Interviewer: The binder covers a stretch of beta sheet and adjoining loops on a thioesterase superfamily protein.

The target reads: MSNIDNIEQFKNKIISGDLFPKHLGIEFLEIKPGYASVSLEIKEHMVNFHGITHGGIVLTLADTALGIASNSYGRPAVALNFSMNFIKKTVPGQTITATAEEINRTYRTALYRVTVRDESGEQIAVVDGLVYVKDKK

The starting minibinder reads: DLFEETLELLRKLLGDNVTPAFVPDDDDDEDDDVYPIIATIPAKKGKYIIVIEFKKNKPPIVYIHFAPN

Computed backbone of the complex, before any changes:
């Protein structure tokens, strides 16, 4: 099976089986080995009592990108450590995009950087995510 | 045990920059469960992230990453 066919199977598995991001309204923009880009339009119910996007929403978007990118090679990967810096607040009506990129990989571990940006390209948050890579069963 | 001794030592040296984790094996064989220790060490142009992988009856294995600024 070609690498292109493997990626399309992975995309279809995510689209059909991963309902939590879809319930939040997260859209999958681009998926390739070790890379994922996903977006979310911020809704009125996603804010804290100050009217600013709940940090958990930004974190979930970044985690979705990390999970897709790290699992795109056909070996299951689970997060060991996920460290987010919140840089800029957001409000309903804005669209934010998380892009996960692989920094480096060993046989058992991989390090990803996820950058969350607003529509103007300004950084909303940055994540260093460490994953443990399991054997295929 | 070696996991607990290693974790205690690293916490004395590195403080809150040391975190244990747990990765269970999917097939219910406890001998294949993984007990990572994750240590983060600051550097001038980024940080080192060190993972020490412990498994029952296996020597530990170390993996090293560098995260640039």
């Amino acid at each position: 099976m070609s690498n292109i066919d493997n990626i399309e199977q992975f995309k279809n598995k995510i689209i059909s089986g991963d309902l939590f991001p879809k319930h939040l309204g997260i859209e999958f923009l681009e998926i390739k080995p070790g890379y994922a880009s996903v977006s979310l339009e911020i809704k009125e119910h996603m804010v804290n009592f100050h009217g600013i996007t709940h940090g958990g929403i930004v974190l979930t978007l970044a985690d979705t990108a990390l999970g897709i990118a790290s699992n795109s090679y056909g070996r299951p990967a689970v997060a060991l450590n996920f460290s987010m810096n919140f840089i800029k607040k957001t409000v309903p009506g804005q669209t934010i995009t998380a892009t996960a990129e692989e920094i480096n990989r060993t046989y058992r571990t991989a390090l990803y950087r996820v950058t969350v940006r607003d529509e103007s390209g300004e950084q909303i948050a940055v994540v260093d995510g460490l994953v443990y890579v399991k054997d295929k069963k | 045990d070696l996991f607990e001794e290693t974790l205690e030592l690293l916490r004395k040296l590195l403080g809150d920059n040391v975190t244990p984790a747990f990765v269970p094996d999917d097939d219910d064989d406890e001998d294949d469960d993984v007990y990572p220790i994750i240590a983060t060490i600051p550097a001038k142009k980024g940080k080192y992230i060190i993972v020490i992988e412990f498994k029952k009856n296996k020597p530990p294995i170390v993996y090293i990453h560098f995260a640039p600024n």

What does that surface offer?

Designer: A hydrophobic patch of Val78, Leu80, Leu111, Leu130 and Tyr132, alongside polar and charged residues. Every residue we number above 69 is the target's; the rest are the binder's. All structures and outcomes here are predictions, with no measurements behind them.

Interviewer: The first step is Ile49Asn/Ala67Tyr. Ile49 rests against Leu111 and Leu130, while Ala67 grazes Leu111, Arg113 and Asp128. What happens?

Designer: Predicted affinity falls sharply, and no reliable pose emerges. Polarity against the leucines, bulk at 67, or both could be responsible.

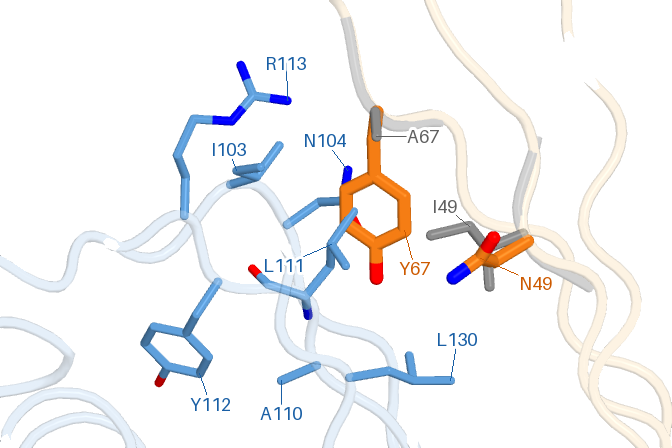
Ile49Asn/Ala67Tyr overlaid on the earlier pose near Leu111, Arg113 and Leu130, with old side chains gray, new ones orange and target residues blue. Only one of the repeated predictions is pictured each time, with dashes for its possible hydrogen bonds; the text goes by what most predictions agree on, which may be fewer bonds.

Interviewer: And Ile38Leu/Lys47Phe/Asn69Leu? Ile38 contacts Leu80 and Leu130, Lys47 forms a salt bridge with Asp128, and Asn69 brushes Arg113.

Designer: It is a poorer predicted binder, with uncertain placement. Phenylalanine cannot form that salt bridge, which may contribute.

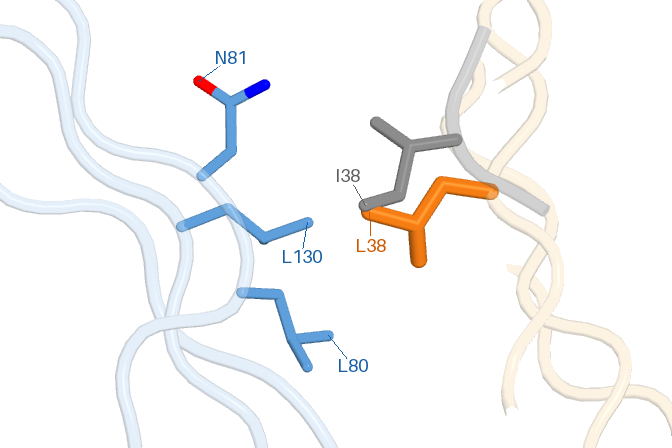
Ile38Leu beside Leu80, Asn81 and Leu130.

Interviewer: In Val23Tyr/Lys55Gln, the original valine touches Val78 and Tyr132, and the lysine sits near the like-charged Arg108.

Designer: This is predicted to be damaging. Tyr23 trades Tyr132 for Lys134, and Pro24 loses its backbone hydrogen bond to Lys134. That disturbance may outweigh any relief of repulsion.

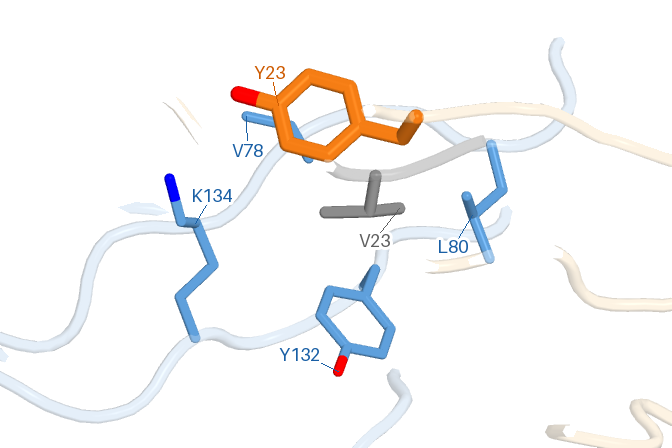
Val23Tyr among Val78, Tyr132 and Lys134.

Interviewer: What about Leu9Ala/Lys47Arg/Asn57Gly? Only Lys47, on the third strand, has a steady partner, Asp128.

Designer: Predicted affinity rises, making this the parent sequence, on which subsequent mutations build. Arg47 keeps the salt bridge and also presses against Asp128, despite nearby Arg113. That plausibly helps, though the helix and loop mutations could contribute.

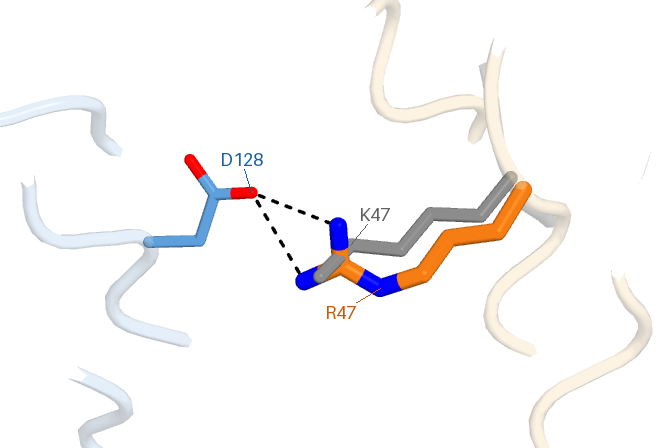
Lys47Arg beside Asp128.

Interviewer: Next is Ile38Phe/Glu53Phe/Phe66Gln. Ile38 lies on Leu80 and Leu130, Glu53 hydrogen-bonds to Tyr132, and Phe66 skims Ile103, Asn104 and Leu111.

Designer: It is a much poorer predicted binder. Both new rings find hydrophobic contacts and Gln66 makes a backbone hydrogen bond to Asn104, but Val23 loses Val78 and Pro24 its bond to Lys134. The rings may displace their neighbours.

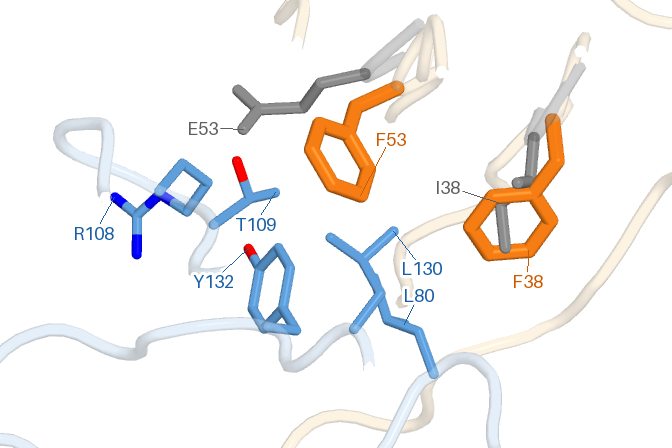
Ile38Phe/Glu53Phe near Leu80, Leu130 and Tyr132.

Interviewer: How does Ala21Gln/Tyr63Leu fare? Ala21 just reaches Leu80; Tyr63 covers Thr106, Arg108 and Thr109.

Designer: Predicted affinity falls. Gln21 hydrogen-bonds to the Leu80 backbone, while Leu63 touches Thr106 and Tyr107 but loses the other two. Tyrosine may cover this target loop better.

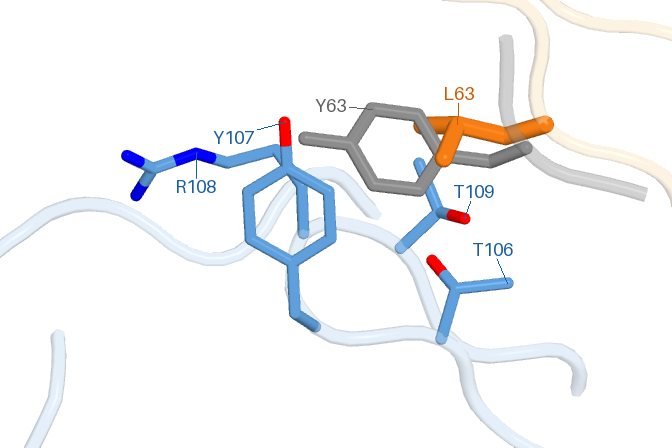
Tyr63Leu beside Thr106, Tyr107, Arg108 and Thr109.

Interviewer: Take Val23Asp/His65Ile. Val23 meets Val78 and Tyr132; His65, on the fourth strand, hydrogen-bonds to Asn104 and Thr109.

Designer: The pair is predicted to be damaging. Asp23 has no stable contact, Ile65 packs without those hydrogen bonds, and salt bridges to Lys134 and Lys137 disappear. Either mutation could explain the decline.

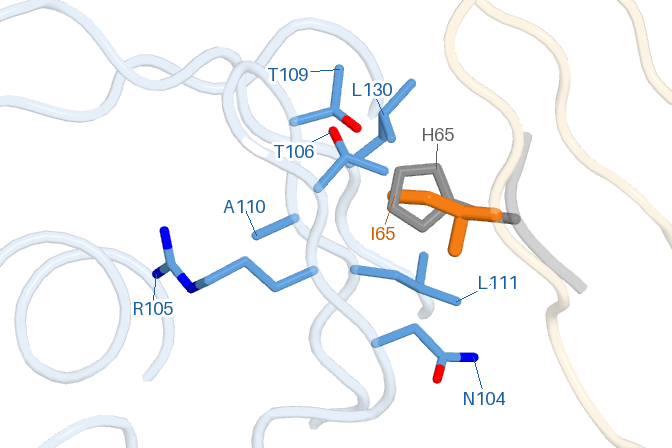
His65Ile among Asn104, Thr109 and Leu111.

Interviewer: Glu30Pro/Asp32Asn changes two loop residues without lasting target contacts.

Designer: It is a better predicted binder and becomes the parent sequence. Neither new residue engages the target, and Pro24 loses its bond to Lys134, so contacts do not explain the gain.

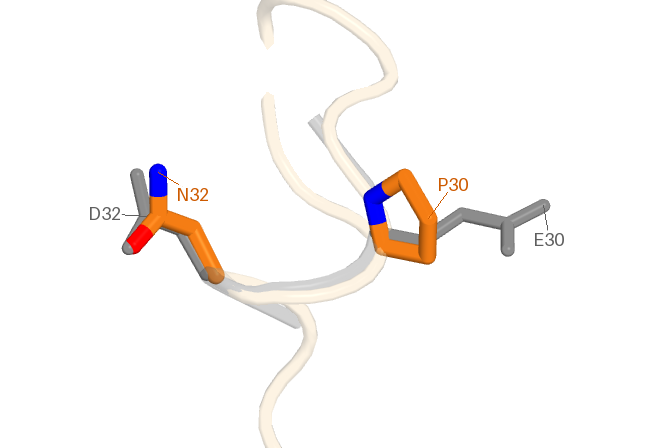
Glu30Pro/Asp32Asn, with no target residue close enough to draw.

Interviewer: And Arg47Asn/His65Trp, replacing the partners of Asp128 and of Asn104 and Thr109?

Designer: Predicted affinity falls steeply, leaving no dependable pose. Asparagine lacks the charge for a salt bridge, and tryptophan may be too large for histidine's site.

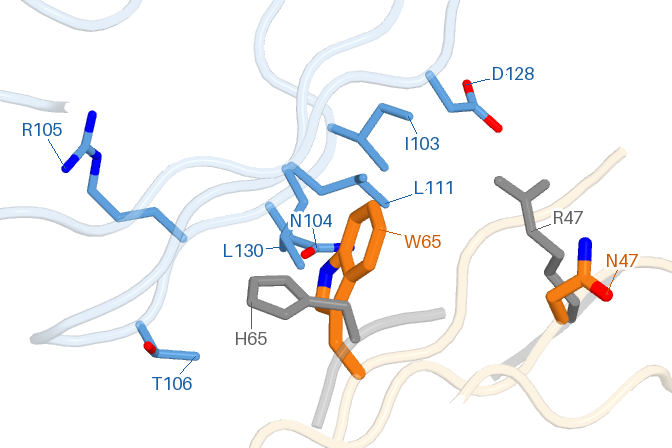
Arg47Asn/His65Trp overlaid on the earlier pose near Asn104, Leu111 and Asp128.

Interviewer: Consider Val23Met/Val34Ala/Pro68Glu. Both valines touch Tyr132, Val23 also touches Val78, and Pro68 has a backbone hydrogen bond to Arg113.

Designer: The result is a poorer predicted binder. Those contacts persist, Met23 adds Leu80 and Lys134, and Glu53 pairs with Arg108, so the contacts offer no clear cause.

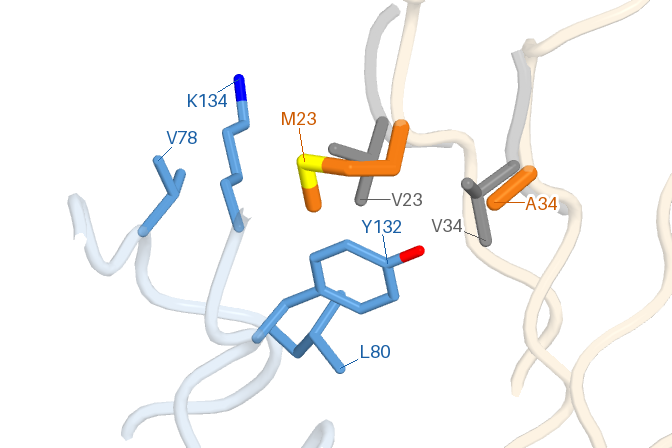
Val23Met/Val34Ala near Val78, Leu80, Tyr132 and Lys134.

Interviewer: What of Asp26Gly/Val34Ala? Asp26 forms a salt bridge from its loop to Lys134, and Val34 leans on Tyr132.

Designer: It is predicted to be tolerated, with essentially no change, and the parent sequence stays. Ala34 still reaches Tyr132. Gly26 hardly meets Lys134, but Pro24 regains its bond there, perhaps compensating.

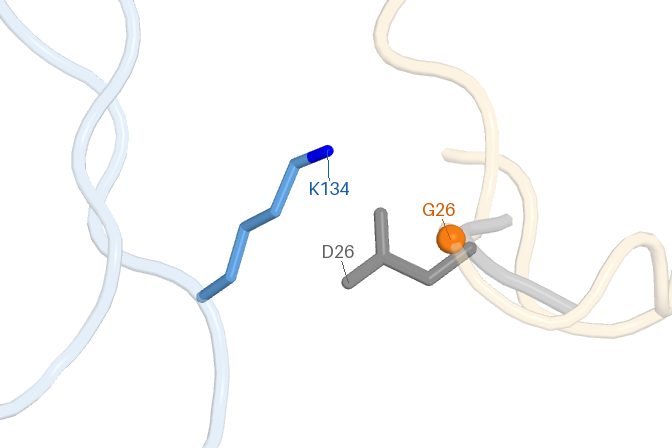
Asp26Gly beside Lys134.

Interviewer: Val34Met/Glu53Tyr alters two residues lying against Tyr132.

Designer: That is predicted to be severely damaging. Both still touch Tyr132, but Val23 loses Val78 and Pro36 loses Leu80. An aromatic ring at 53 may again disrupt nearby packing, though neither step isolates it.

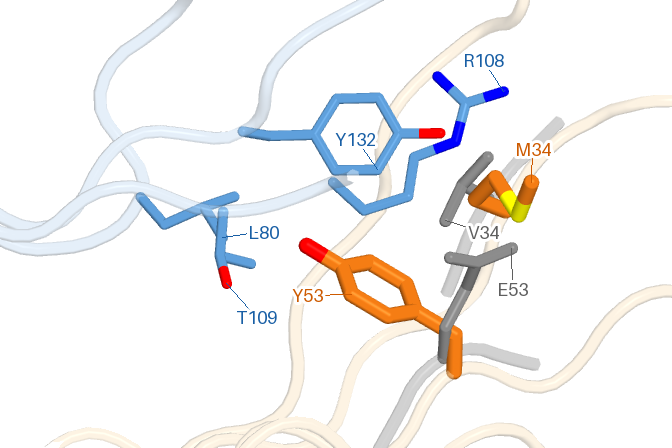
Val34Met/Glu53Tyr near Leu80, Arg108 and Tyr132.

Interviewer: And Pro36Ser/Ala67Leu? Pro36, on the second strand, contacts Leu80; Ala67 lightly meets Leu111, Arg113 and Asp128.

Designer: Predicted affinity falls a long way. Ser36 lets go of Leu80, while Leu67 settles against Leu111 and Asp128, and Arg47 loses its packing on Asp128. Lost hydrophobic contact and crowding are both plausible causes.

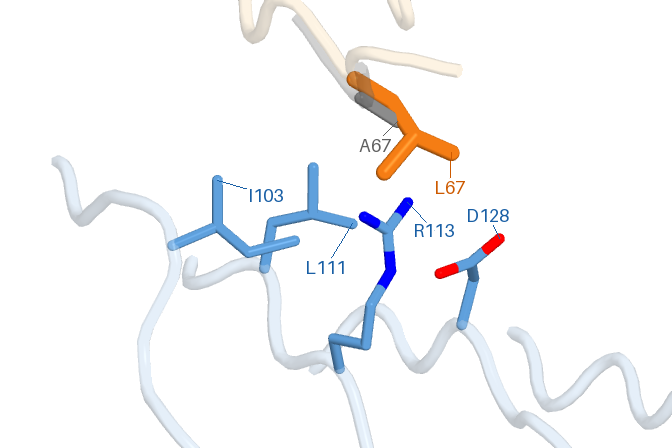
Ala67Leu among Leu111, Arg113 and Asp128.

Interviewer: Asp26Asn/Pro36Asn replaces partners of Lys134 and Leu80, respectively.

Designer: This makes a poorer predicted binder. Asn26 hydrogen-bonds to Lys134, while Asn36 only grazes Leu80 and Tyr132. Since losing Asp26 appears tolerable elsewhere, polarity at 36 is the likelier cause.

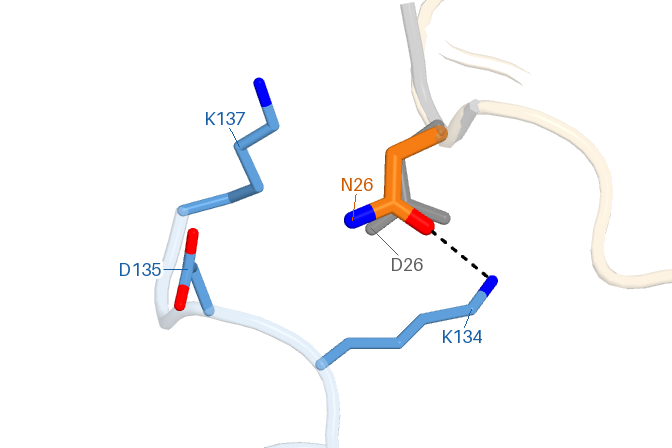
Asp26Asn near Lys134 and Lys137.

Interviewer: How about Thr19Ser/Pro36Ile? Thr19 has no regular target partner, and Pro36 sits on Leu80.

Designer: It is predicted to be advantageous, and both mutations join the parent sequence. Ile36 spans Leu80 and Tyr132, and Ala21 closes onto Leu80. Fuller hydrophobic coverage probably helps, though Ser19, still without a partner, could contribute.

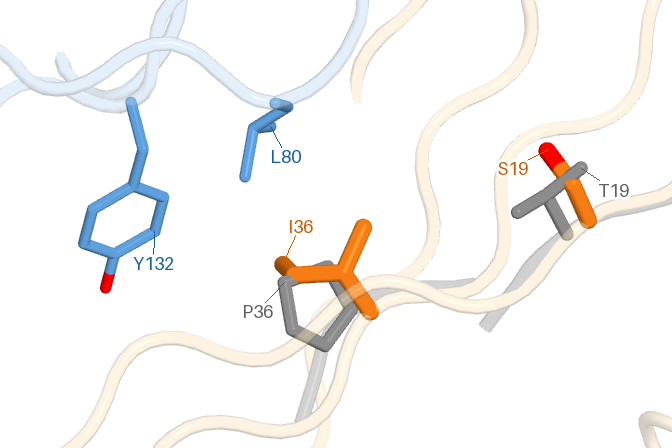
Thr19Ser/Pro36Ile with Leu80 and Tyr132.

Interviewer: And Ile64Val/Pro68Tyr? Ile64 brushes Thr106, and Pro68 has its backbone bond to Arg113.

Designer: Predicted affinity falls. Both contacts survive and Glu53 gains a salt bridge to Arg108, leaving the decline unexplained.

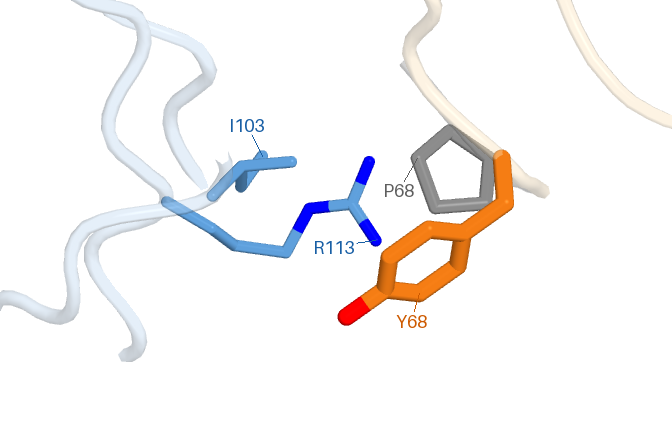
Pro68Tyr beside Ile103 and Arg113.

Interviewer: Which design comes out best overall?

Designer: The one carrying Leu9Ala/Thr19Ser/Glu30Pro/Asp32Asn/Pro36Ile/Lys47Arg/Asn57Gly. It is a far better predicted binder than the start, with a confidently modelled interface.

Its sequence is: DLFEETLEALRKLLGDNVSPAFVPDDDDDPDNDVYIIIATIPAKKGRYIIVIEFKKGKPPIVYIHFAPN

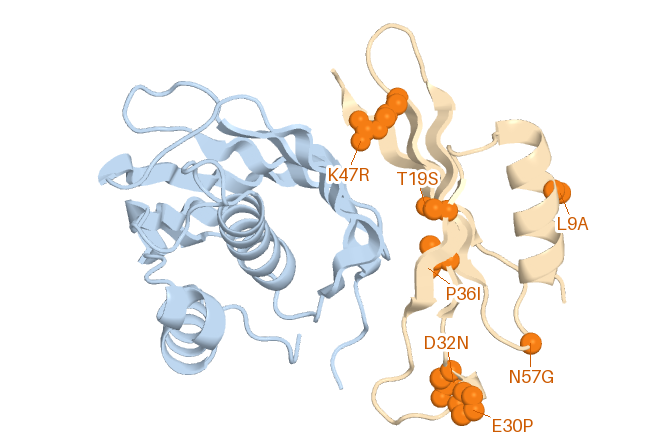
The final complex, with the target pale blue, the binder pale orange and side chains differing from the start as orange spheres.

Interviewer: So what does this target want from a binder?

Designer: The predictions favor moderately sized aliphatic side chains over the hydrophobic patch: Val23, Ile36, Ile38, Ile49 and Val51. Around them, they favor Arg47 pairing with Asp128, Glu53 hydrogen-bonding to Tyr132, His65 bonding to Asn104 and Thr109, and Tyr63 covering the Thr106 loop. Asp26 and Val34 appear more negotiable.

Because the mutations come in groups, the warnings are inferences. The predictions favor avoiding polar residues at 36 and 49, aromatics at 53, bulk at 67, an uncharged residue at 47, and replacements for Val23, His65 or Pro68, even when the model shows extra contacts.